The target is a dihydrofolate reductase family protein from the Terrabacteria group.

Target sequence: MTEHRTAGRRVVANIGLSMDGYYRRAGNEGIGHLADAEVGYDQIVRTIETATTAVLGRVNAEEFLVWWPSVIGTGKVDPRDEAFARWLVAAEKVVLSSTLTASPWQGVQIVNAPAIDVINALRSDGEGDILIAWSASVIKALLAEDAIDRLNLVVAPVLGGNGHRLFDDDNPLTDWERVHHATSSPGVIALTYDRRR

Starting binder sequence: SENLTDEERAERRAEMLELTKKILKWLDDNPEKMLPGMTSIVPDLFDKIMDGELNPDEAFEEFKKEYKKEEKKEKKKKKKS

This is the structural model for those sequences.
């Protein structure tokens, strides 16, 4: 069943946040480990069911492309994490960087261009969703251009207080439809919002 | 990390892989232990390796310390629930 037409691929962004919208605290401490919950794992599985391309910032790529291939077949991670790892290895991978001069990873394209230009090229070629995979800088650039079709958020039950916010004050006002929500221990909320155009 | 040459970045990636191997070996040696998901402490340690703050041995010791903290938190949650 092909419920989604592929005329213009859908851009999906996944990221974890504090309740007050931070993806990283001051002092560079991540928020993601506080959102490790059943609903987050389930959201990942639903995301990779339709996604075929991963778009990553350089910092995120350095971590993802070492860690995820290494956990496949170990039996030491949640099966939903292993499913993501296998998906990531198989997916088309595009890394946005102004500082890498050549790809250090086989089968990975390095692109030094504005995120919006990369996304527009990907939308016009190929099929399946384009996943902006936990890469806050790329997500922020695309939000500024109103270029994200689906936001998958996992909200941890903490207030960050300061640090790095995902949502900038000068972003345009946009309307979104909540198409999925779920909660699990220890008070984590998974939210999916589709851009209402 | 933006000051690194391509050769230095490659060295840092190899150190990150070494940390990963140490973690997986440790977990294989302790069959009752499981990794948390990608939202765990590993990304923070990878950042420290990339920045030259820790070598793989130092990062692995920090991983074990942070893992023990997470184990204590999980035990407290079970007692409260």
């Amino acid at each position: 069943m092909t419920e989604h037409r592929t005329a213009g691929r859908r851009v999906v962004a996944n990221i974890g946040l504090s309740m007050d919208g931070y993806y990283r605290r001051a002092g560079n401490e991540g928020i993601g480990h506080l959102a490790d919950a059943e609903v987050g794992y389930d959201q990942i599985v639903r995301t990779i069911e339709t996604a075929t391309t991963a778009v990553l910032g350089r910092v995120n790529a350095e971590e993802f492309l070492v860690w995820w291939p290494s956990v496949i077949g170990t039996g030491k991670v949640d099966p939903r994490d292993e499913a993501f790892a296998r998906w990531l290895v198989a997916a088309e991978k595009v890394v946005l960087s102004s500082t890498l001069t050549a790809s250090p990873w086989q089968g990975v394209q390095i692109v030094n261009a504005p995120a919006i230009d990369v996304i527009n090229a990907l939308r016009s070629d190929g099929e399946g969703d384009i996943l902006i995979a936990w890469s806050a800088s790329v997500i922020k650039a695309l939000l500024a251009e109103d270029a994200i079709d689906r936001l998958n958020l996992v909200v941890a039950p903490v207030l960050g207080g300061n640090g790095h916010r995902l949502f900038d004050d000068d972003n345009p006002l946009t309307d979104w439809e909540r198409v999925h929500h779920a909660t699990s221990s220890p008070g984590v909320i998974a939210l999916t919002y589709d851009r209402r155009r | 990390s933006e000051n690194l040459t391509d050769e230095e970045r490659a060295e840092r990636r190899a150190e990150m892989l070494e940390l990963t191997k140490k973690i997986l070996k440790w977990l294989d040696d302790n069959p009752e232990k499981m990794l948390p998901g990608m939202t765990s402490i590993v990304p923070d340690l990878f950042d420290k390796i990339m920045d030259g703050e820790l070598n793989p041995d130092e990062a692995f010791e920090e991983f074990k310390k942070e893992y023990k903290k997470e184990e204590k938190k999980e035990k407290k949650k079970k007692k409260k629930s």

All structures here are modeled, and every effect on binding is a prediction drawn from them rather than a measurement.

## Variant 1: M34Y and G37F

Both mutations fall in the binder's central loop, where M34 rests against target K76 and the backbone of G37 hydrogen-bonds to target D36. For this pair, predicted binding is far lower, and the starting design remains the parent sequence. No reliable binding pose emerges. The aromatic rings may crowd the loop, or it may need glycine's flexibility.

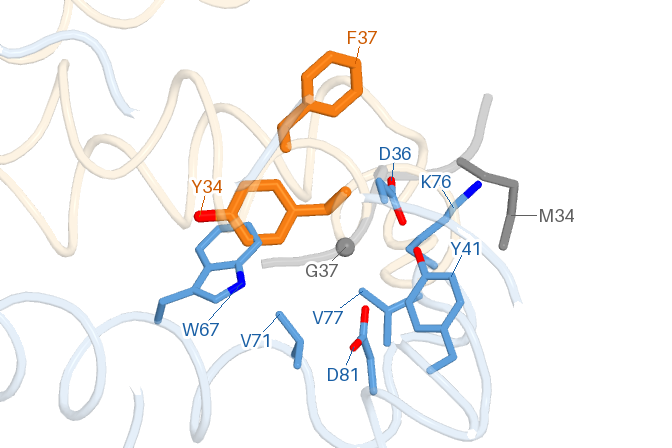
M34Y and G37F overlaid on the parent pose near target D36, W67 and K76, with old side chains gray, new ones orange and target residues blue. Dashes in these pictures mark polar contacts in a single prediction; a bond that most other predictions lack is treated as absent in the text.

## Variant 2: T20Y and D47H

T20, in the binder's first helix, contacts target W67, while D47, in the second, forms a salt bridge with target R24 and lies near the like-charged E63. Modeled binding by this variant falls far behind that of the parent sequence. Y20 touches target W67 and hydrogen-bonds to the S70 backbone, and H47 hydrogen-bonds to target E63. However, the R24 bridge disappears and binder R13, L17 and L24 each lose packing, perhaps because tyrosine displaces their helix. Either mutation could be responsible.

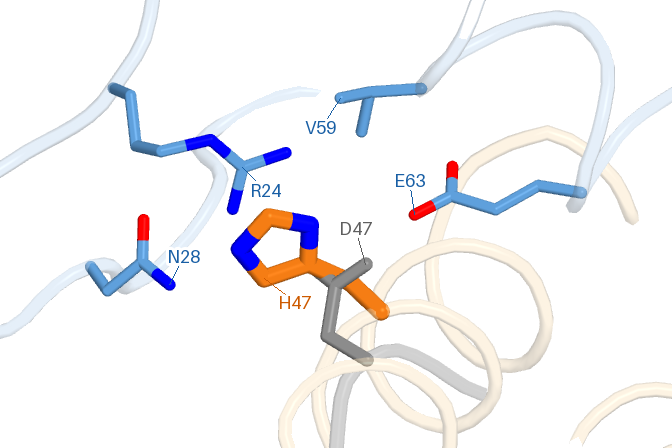
D47H with target R24, N28, V59 and E63.

## Variant 3: R13W and M16S

In the first helix, binder R13 lies against target P104 and forms a salt bridge with E62, while M16 touches target V66. The variant is expected to lose much of its affinity and is discarded. It cannot be placed on the target with confidence, plausibly because a charge pair and a nonpolar contact are removed together.

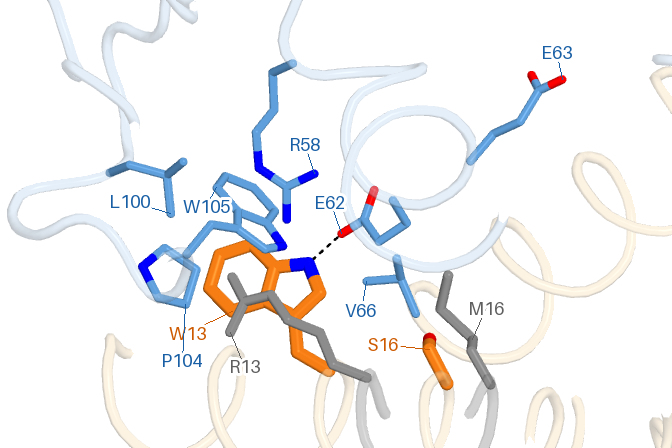
R13W and M16S with target E62, V66 and P104.

## Variant 4: E2D

E2, near the binder's N-terminus, has no consistent contact with the target. With E2D, predicted binding holds steady, and the parent sequence is retained. D2 forms a salt bridge with target R58, but an exposed charge pair on a probably mobile tail may be worth little.

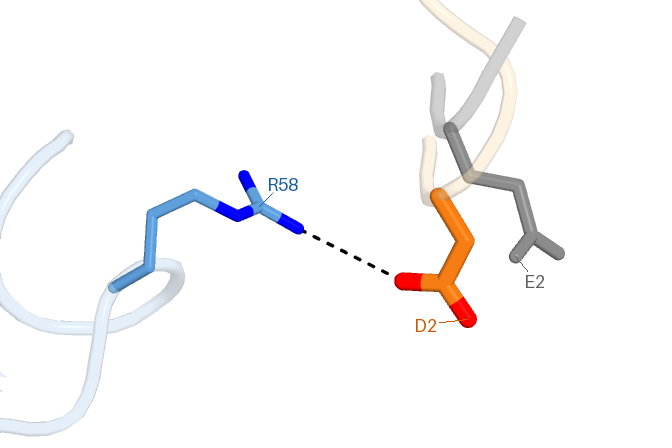
E2D with target R58.

## Variant 5: L35E

Binder L35, in the central loop, packs against target W67 and V77 and shares a backbone hydrogen bond with K76. For L35E, computed binding is higher, and the variant becomes the parent sequence. E35 keeps the backbone bond but gives up the packing and approaches the like-charged target D81, changes that do not explain the gain. Elsewhere, binder R9 acquires a salt bridge with target E62, suggesting some readjustment of the pose.

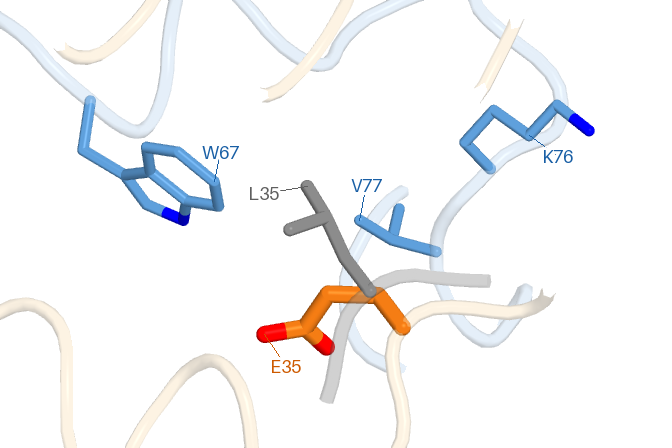
L35E with target W67, K76 and V77.

## Variant 6: S40G

S40, early in the binder's second helix, touches and hydrogen-bonds to target H33. Predicted binding by the S40G variant trails that of the parent sequence by a wide margin, and serine stays. The model finds no dependable pose. In this sequence, the serine may be needed to anchor the helix, which glycine could also loosen.

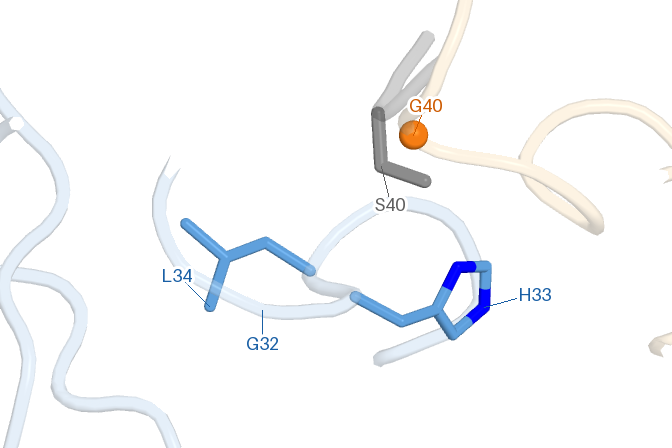
S40G overlaid on the parent pose beside target G32, H33 and L34.

## Variant 7: G52S

Binder G52 lies in the loop after the second helix and makes no lasting target contact. The G52S variant is predicted to lose affinity and is set aside. Serine makes no lasting contact either, while the first helix gains some contacts and loses the backbone bond from binder L27 to target K76. The effect is probably indirect, as glycine allows turn geometries that serine disfavors.

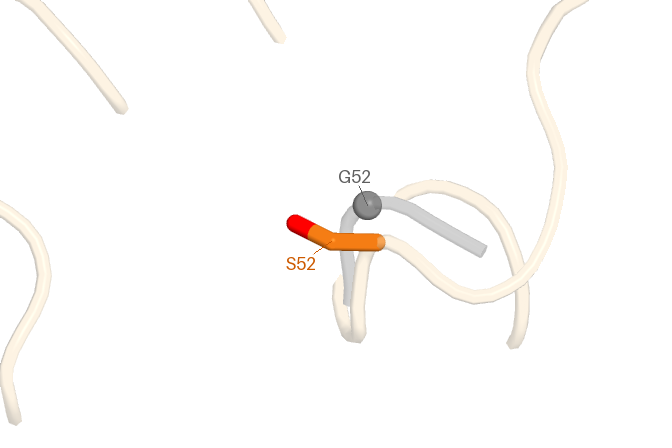
G52S, with no target residue near enough to draw.

## Variant 8: E35D

Binder E35 shares a backbone hydrogen bond with target K76 and sits near D81. With E35D, modeled binding weakens, so glutamate is kept. D35 has no stable target contact, and the bridge from binder R9 to target E62 is lost. Negative charge alone therefore seems insufficient here, and the shorter side chain may favor a different loop shape.

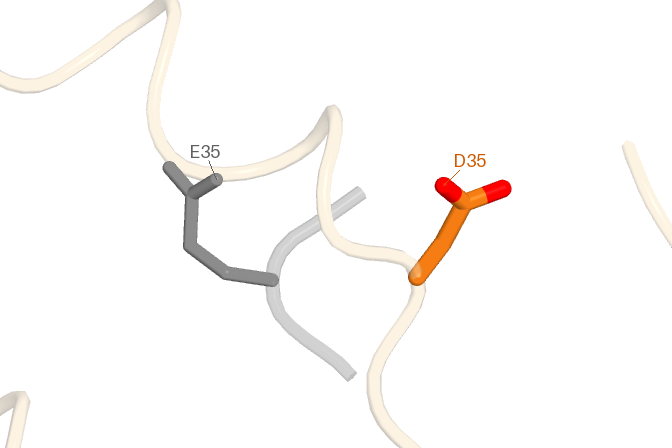
E35D, with the parent overlaid on the variant's pose and no target residue near enough to draw.

## Variant 9: L27E

L27, late in the binder's first helix, engages target K76 through packing and a backbone hydrogen bond. For L27E, predicted binding is much lower, and leucine is retained. Although glutamate could in principle pair with the lysine, no trustworthy pose results. Leucine may support both the lysine's aliphatic stem and the binder's own fold.

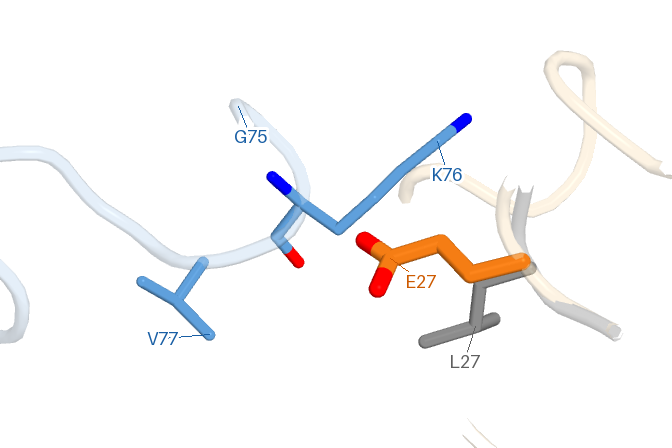
L27E overlaid on the parent pose beside target G75, K76 and V77.

## Variant 10: D44N and M50R

In the second helix, binder D44 forms a salt bridge with target R24 and a hydrogen bond to the G30 backbone, while M50 touches target E62. Computed binding by this variant surpasses that of the parent sequence, and both mutations are carried forward. N44 keeps only the G30 bond. R50 packs against target V59 and forms a salt bridge with E63, despite approaching the like-charged R24. A more positive helix may suit the acidic patch at target E62 and E63, though neither mutation is tested alone.

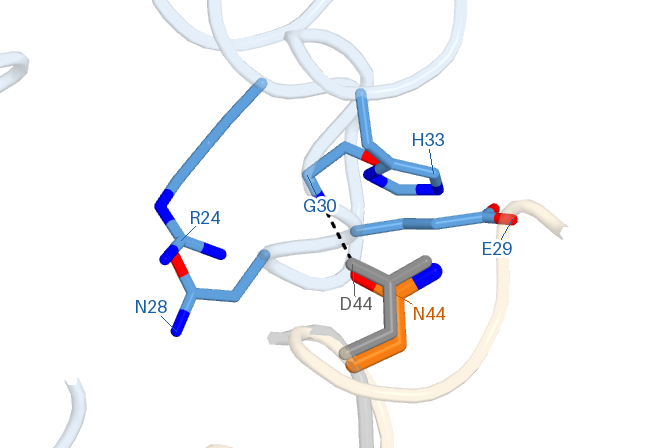
D44N with target R24, N28, G30 and H33.

## Variant 11: R9G and N44S

Binder R9, in the first helix, lies against the like-charged target R58, and N44 hydrogen-bonds to the backbone of target G30. The variant is expected to keep roughly the affinity of the parent sequence and is not adopted. G9 only grazes target R58 and E62, and S44 has no persistent contact. Both original side chains may be dispensable, or relief from repulsion may offset the lost bond.

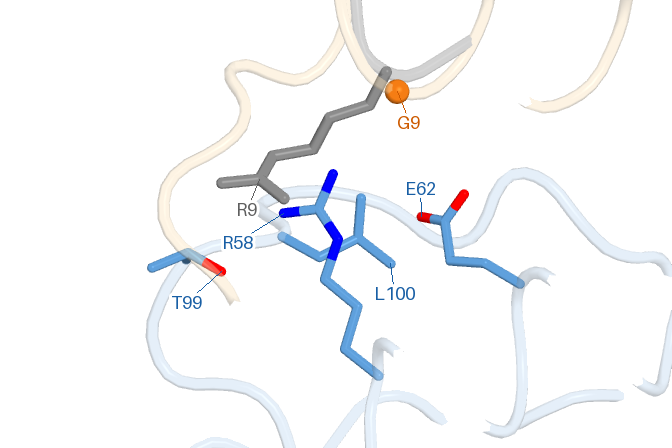
R9G with target R58, E62, T99 and L100.

## Variant 12: P43F

P43, within the binder's second helix, makes only glancing contact with target E63. With P43F, predicted binding improves, giving a new parent sequence. F43 nestles against target E63, F64, W67 and W68, probably filling an aromatic hollow that proline leaves open. Removing proline may also regularize the helix. Binder D28 gains a salt bridge with target K76, while binder K33 and E35 lose their backbone bonds to it.

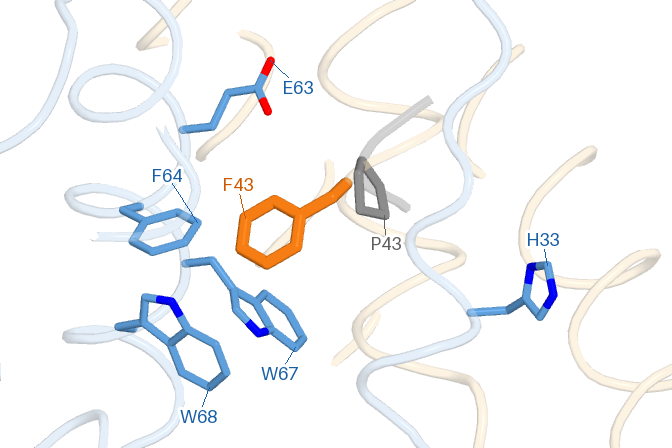
P43F with target E63, F64, W67 and W68.

## Variant 13: S40G

In the current parent sequence, binder S40 contacts target G32 and H33 and hydrogen-bonds to D36. For S40G, modeled binding is steady, and the mutation is not taken up. G40 bonds to target D36 through its backbone, and binder N44 gains a hydrogen bond to target H33. The contrast with variant 6 suggests that the intervening mutations, perhaps P43F especially, reduce the helix's dependence on serine.

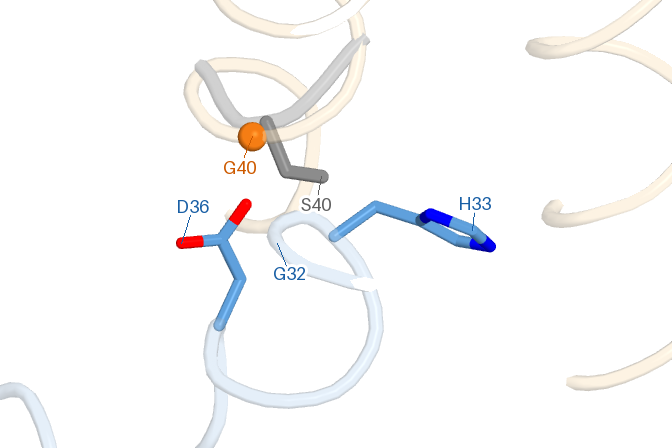
S40G with target G32, H33 and D36.

## Variant 14: E32K

E32, in the binder's central loop, has no regular contact with the target. Predicted binding by the E32K variant exceeds that of the parent sequence, which it replaces. K32 merely brushes target K76, while binder I23 gains packing on target W67 and binder L24 loses contact with K76. Direct contacts explain little, so the charge reversal may act through loop shape or longer-range electrostatics.

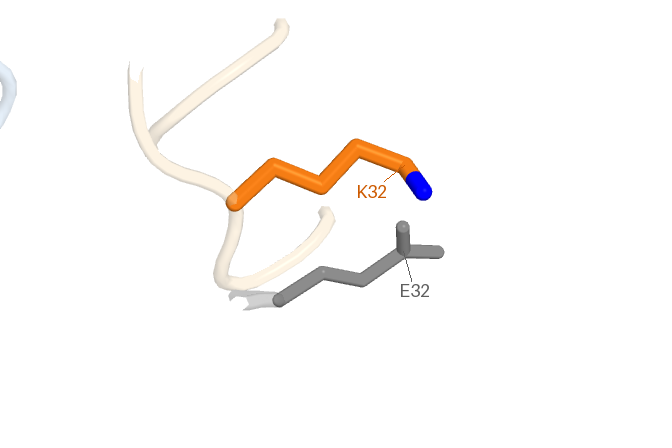
E32K, with no target residue near enough to draw.

## Variant 15: K33R

The neighboring binder residue, K33, rests on target K76. The K33R variant is predicted to retain about the same affinity, and lysine stays. R33 hydrogen-bonds to the backbone of target G75 and V77, but these bonds may do little more than replace bonds to water.

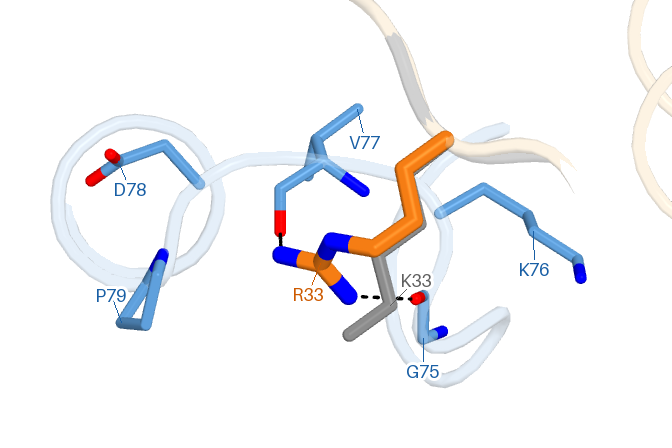
K33R with target G75, K76 and V77.

## Variant 16: K32L

Binder K32 lies at the fringe of the interface, lightly touching target K76. With K32L, computed binding holds steady, and the parent sequence is unchanged. L32 forms a backbone hydrogen bond to target K76, while binder D51 loses its bond to target N28. Since a neutral residue serves comparably, the earlier gain may owe more to removing glutamate than to adding lysine.

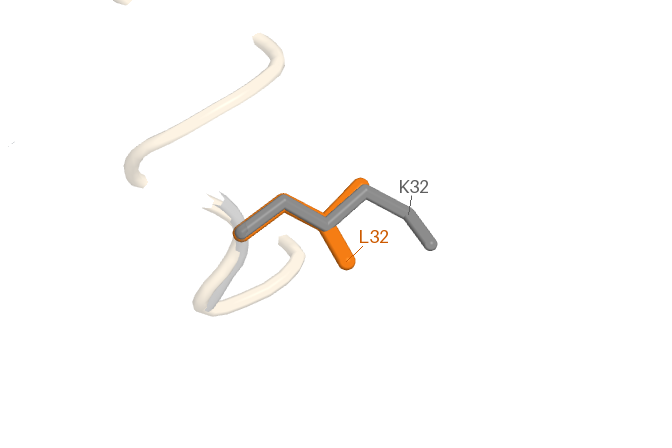
K32L, with no target residue near enough to draw.

## Variant 17: R9Q and S40G

Binder R9 still lies against target R58, and S40 contacts target G32, H33 and D36. For this pair, predicted binding is essentially unchanged, and neither mutation is kept. Q9 packs against target R58 without repulsion and hydrogen-bonds to T99. G40 has only faint contact with target G32 and H33, while binder N44 hydrogen-bonds to both G30 and H33. Both positions appear tolerant in this background.

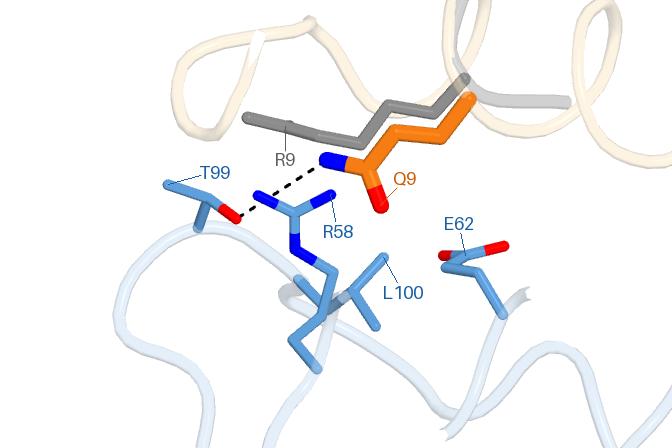
R9Q with target R58, E62, T99 and L100.

## What the predictions favor

The best design is variant 14, which carries E32K, L35E, P43F, D44N and M50R. It is predicted to bind far better than the starting design, with a confidently modeled interface.

Final binder sequence: SENLTDEERAERRAEMLELTKKILKWLDDNPKKMEPGMTSIVFNLFDKIRDGELNPDEAFEEFKKEYKKEEKKEKKKKKKS

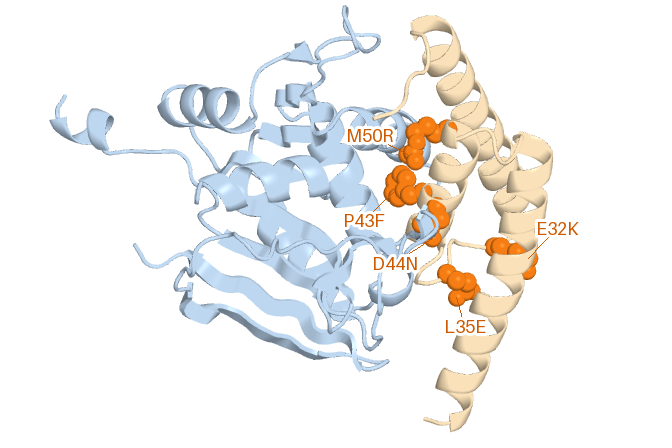
The final complex, with the target pale blue, the binder pale orange and side chains that differ from the start as orange spheres.

The predictions favor nonpolar coverage of the target surface formed by F64, V66, W67 and W68. An aromatic residue at binder position 43 has the clearest support, surrounded by M16, L17, T20, I23, M34, T39, V42 and F46. The adjoining target acids, E62 and E63, appear to suit long positive side chains at binder positions 13 and 50, although both were changed only in paired mutations.

Target K76 provides another anchor, held by binder L27, D28, K33 and the M34 backbone. In this region the models prefer leucine to glutamate at binder position 27, glutamate to leucine or aspartate at 35, and lysine or apparently leucine to glutamate at 32. Binder positions 2, 9, 33 and 44 tolerate the changes tried, whereas position 40 accepts glycine only in the later sequences.

The predictions disfavor aromatic residues introduced together at binder positions 34 and 37, the pairings T20Y with D47H and R13W with M16S, and serine in place of G52. Extra polar contacts at the rim of the interface bring little predicted benefit by themselves.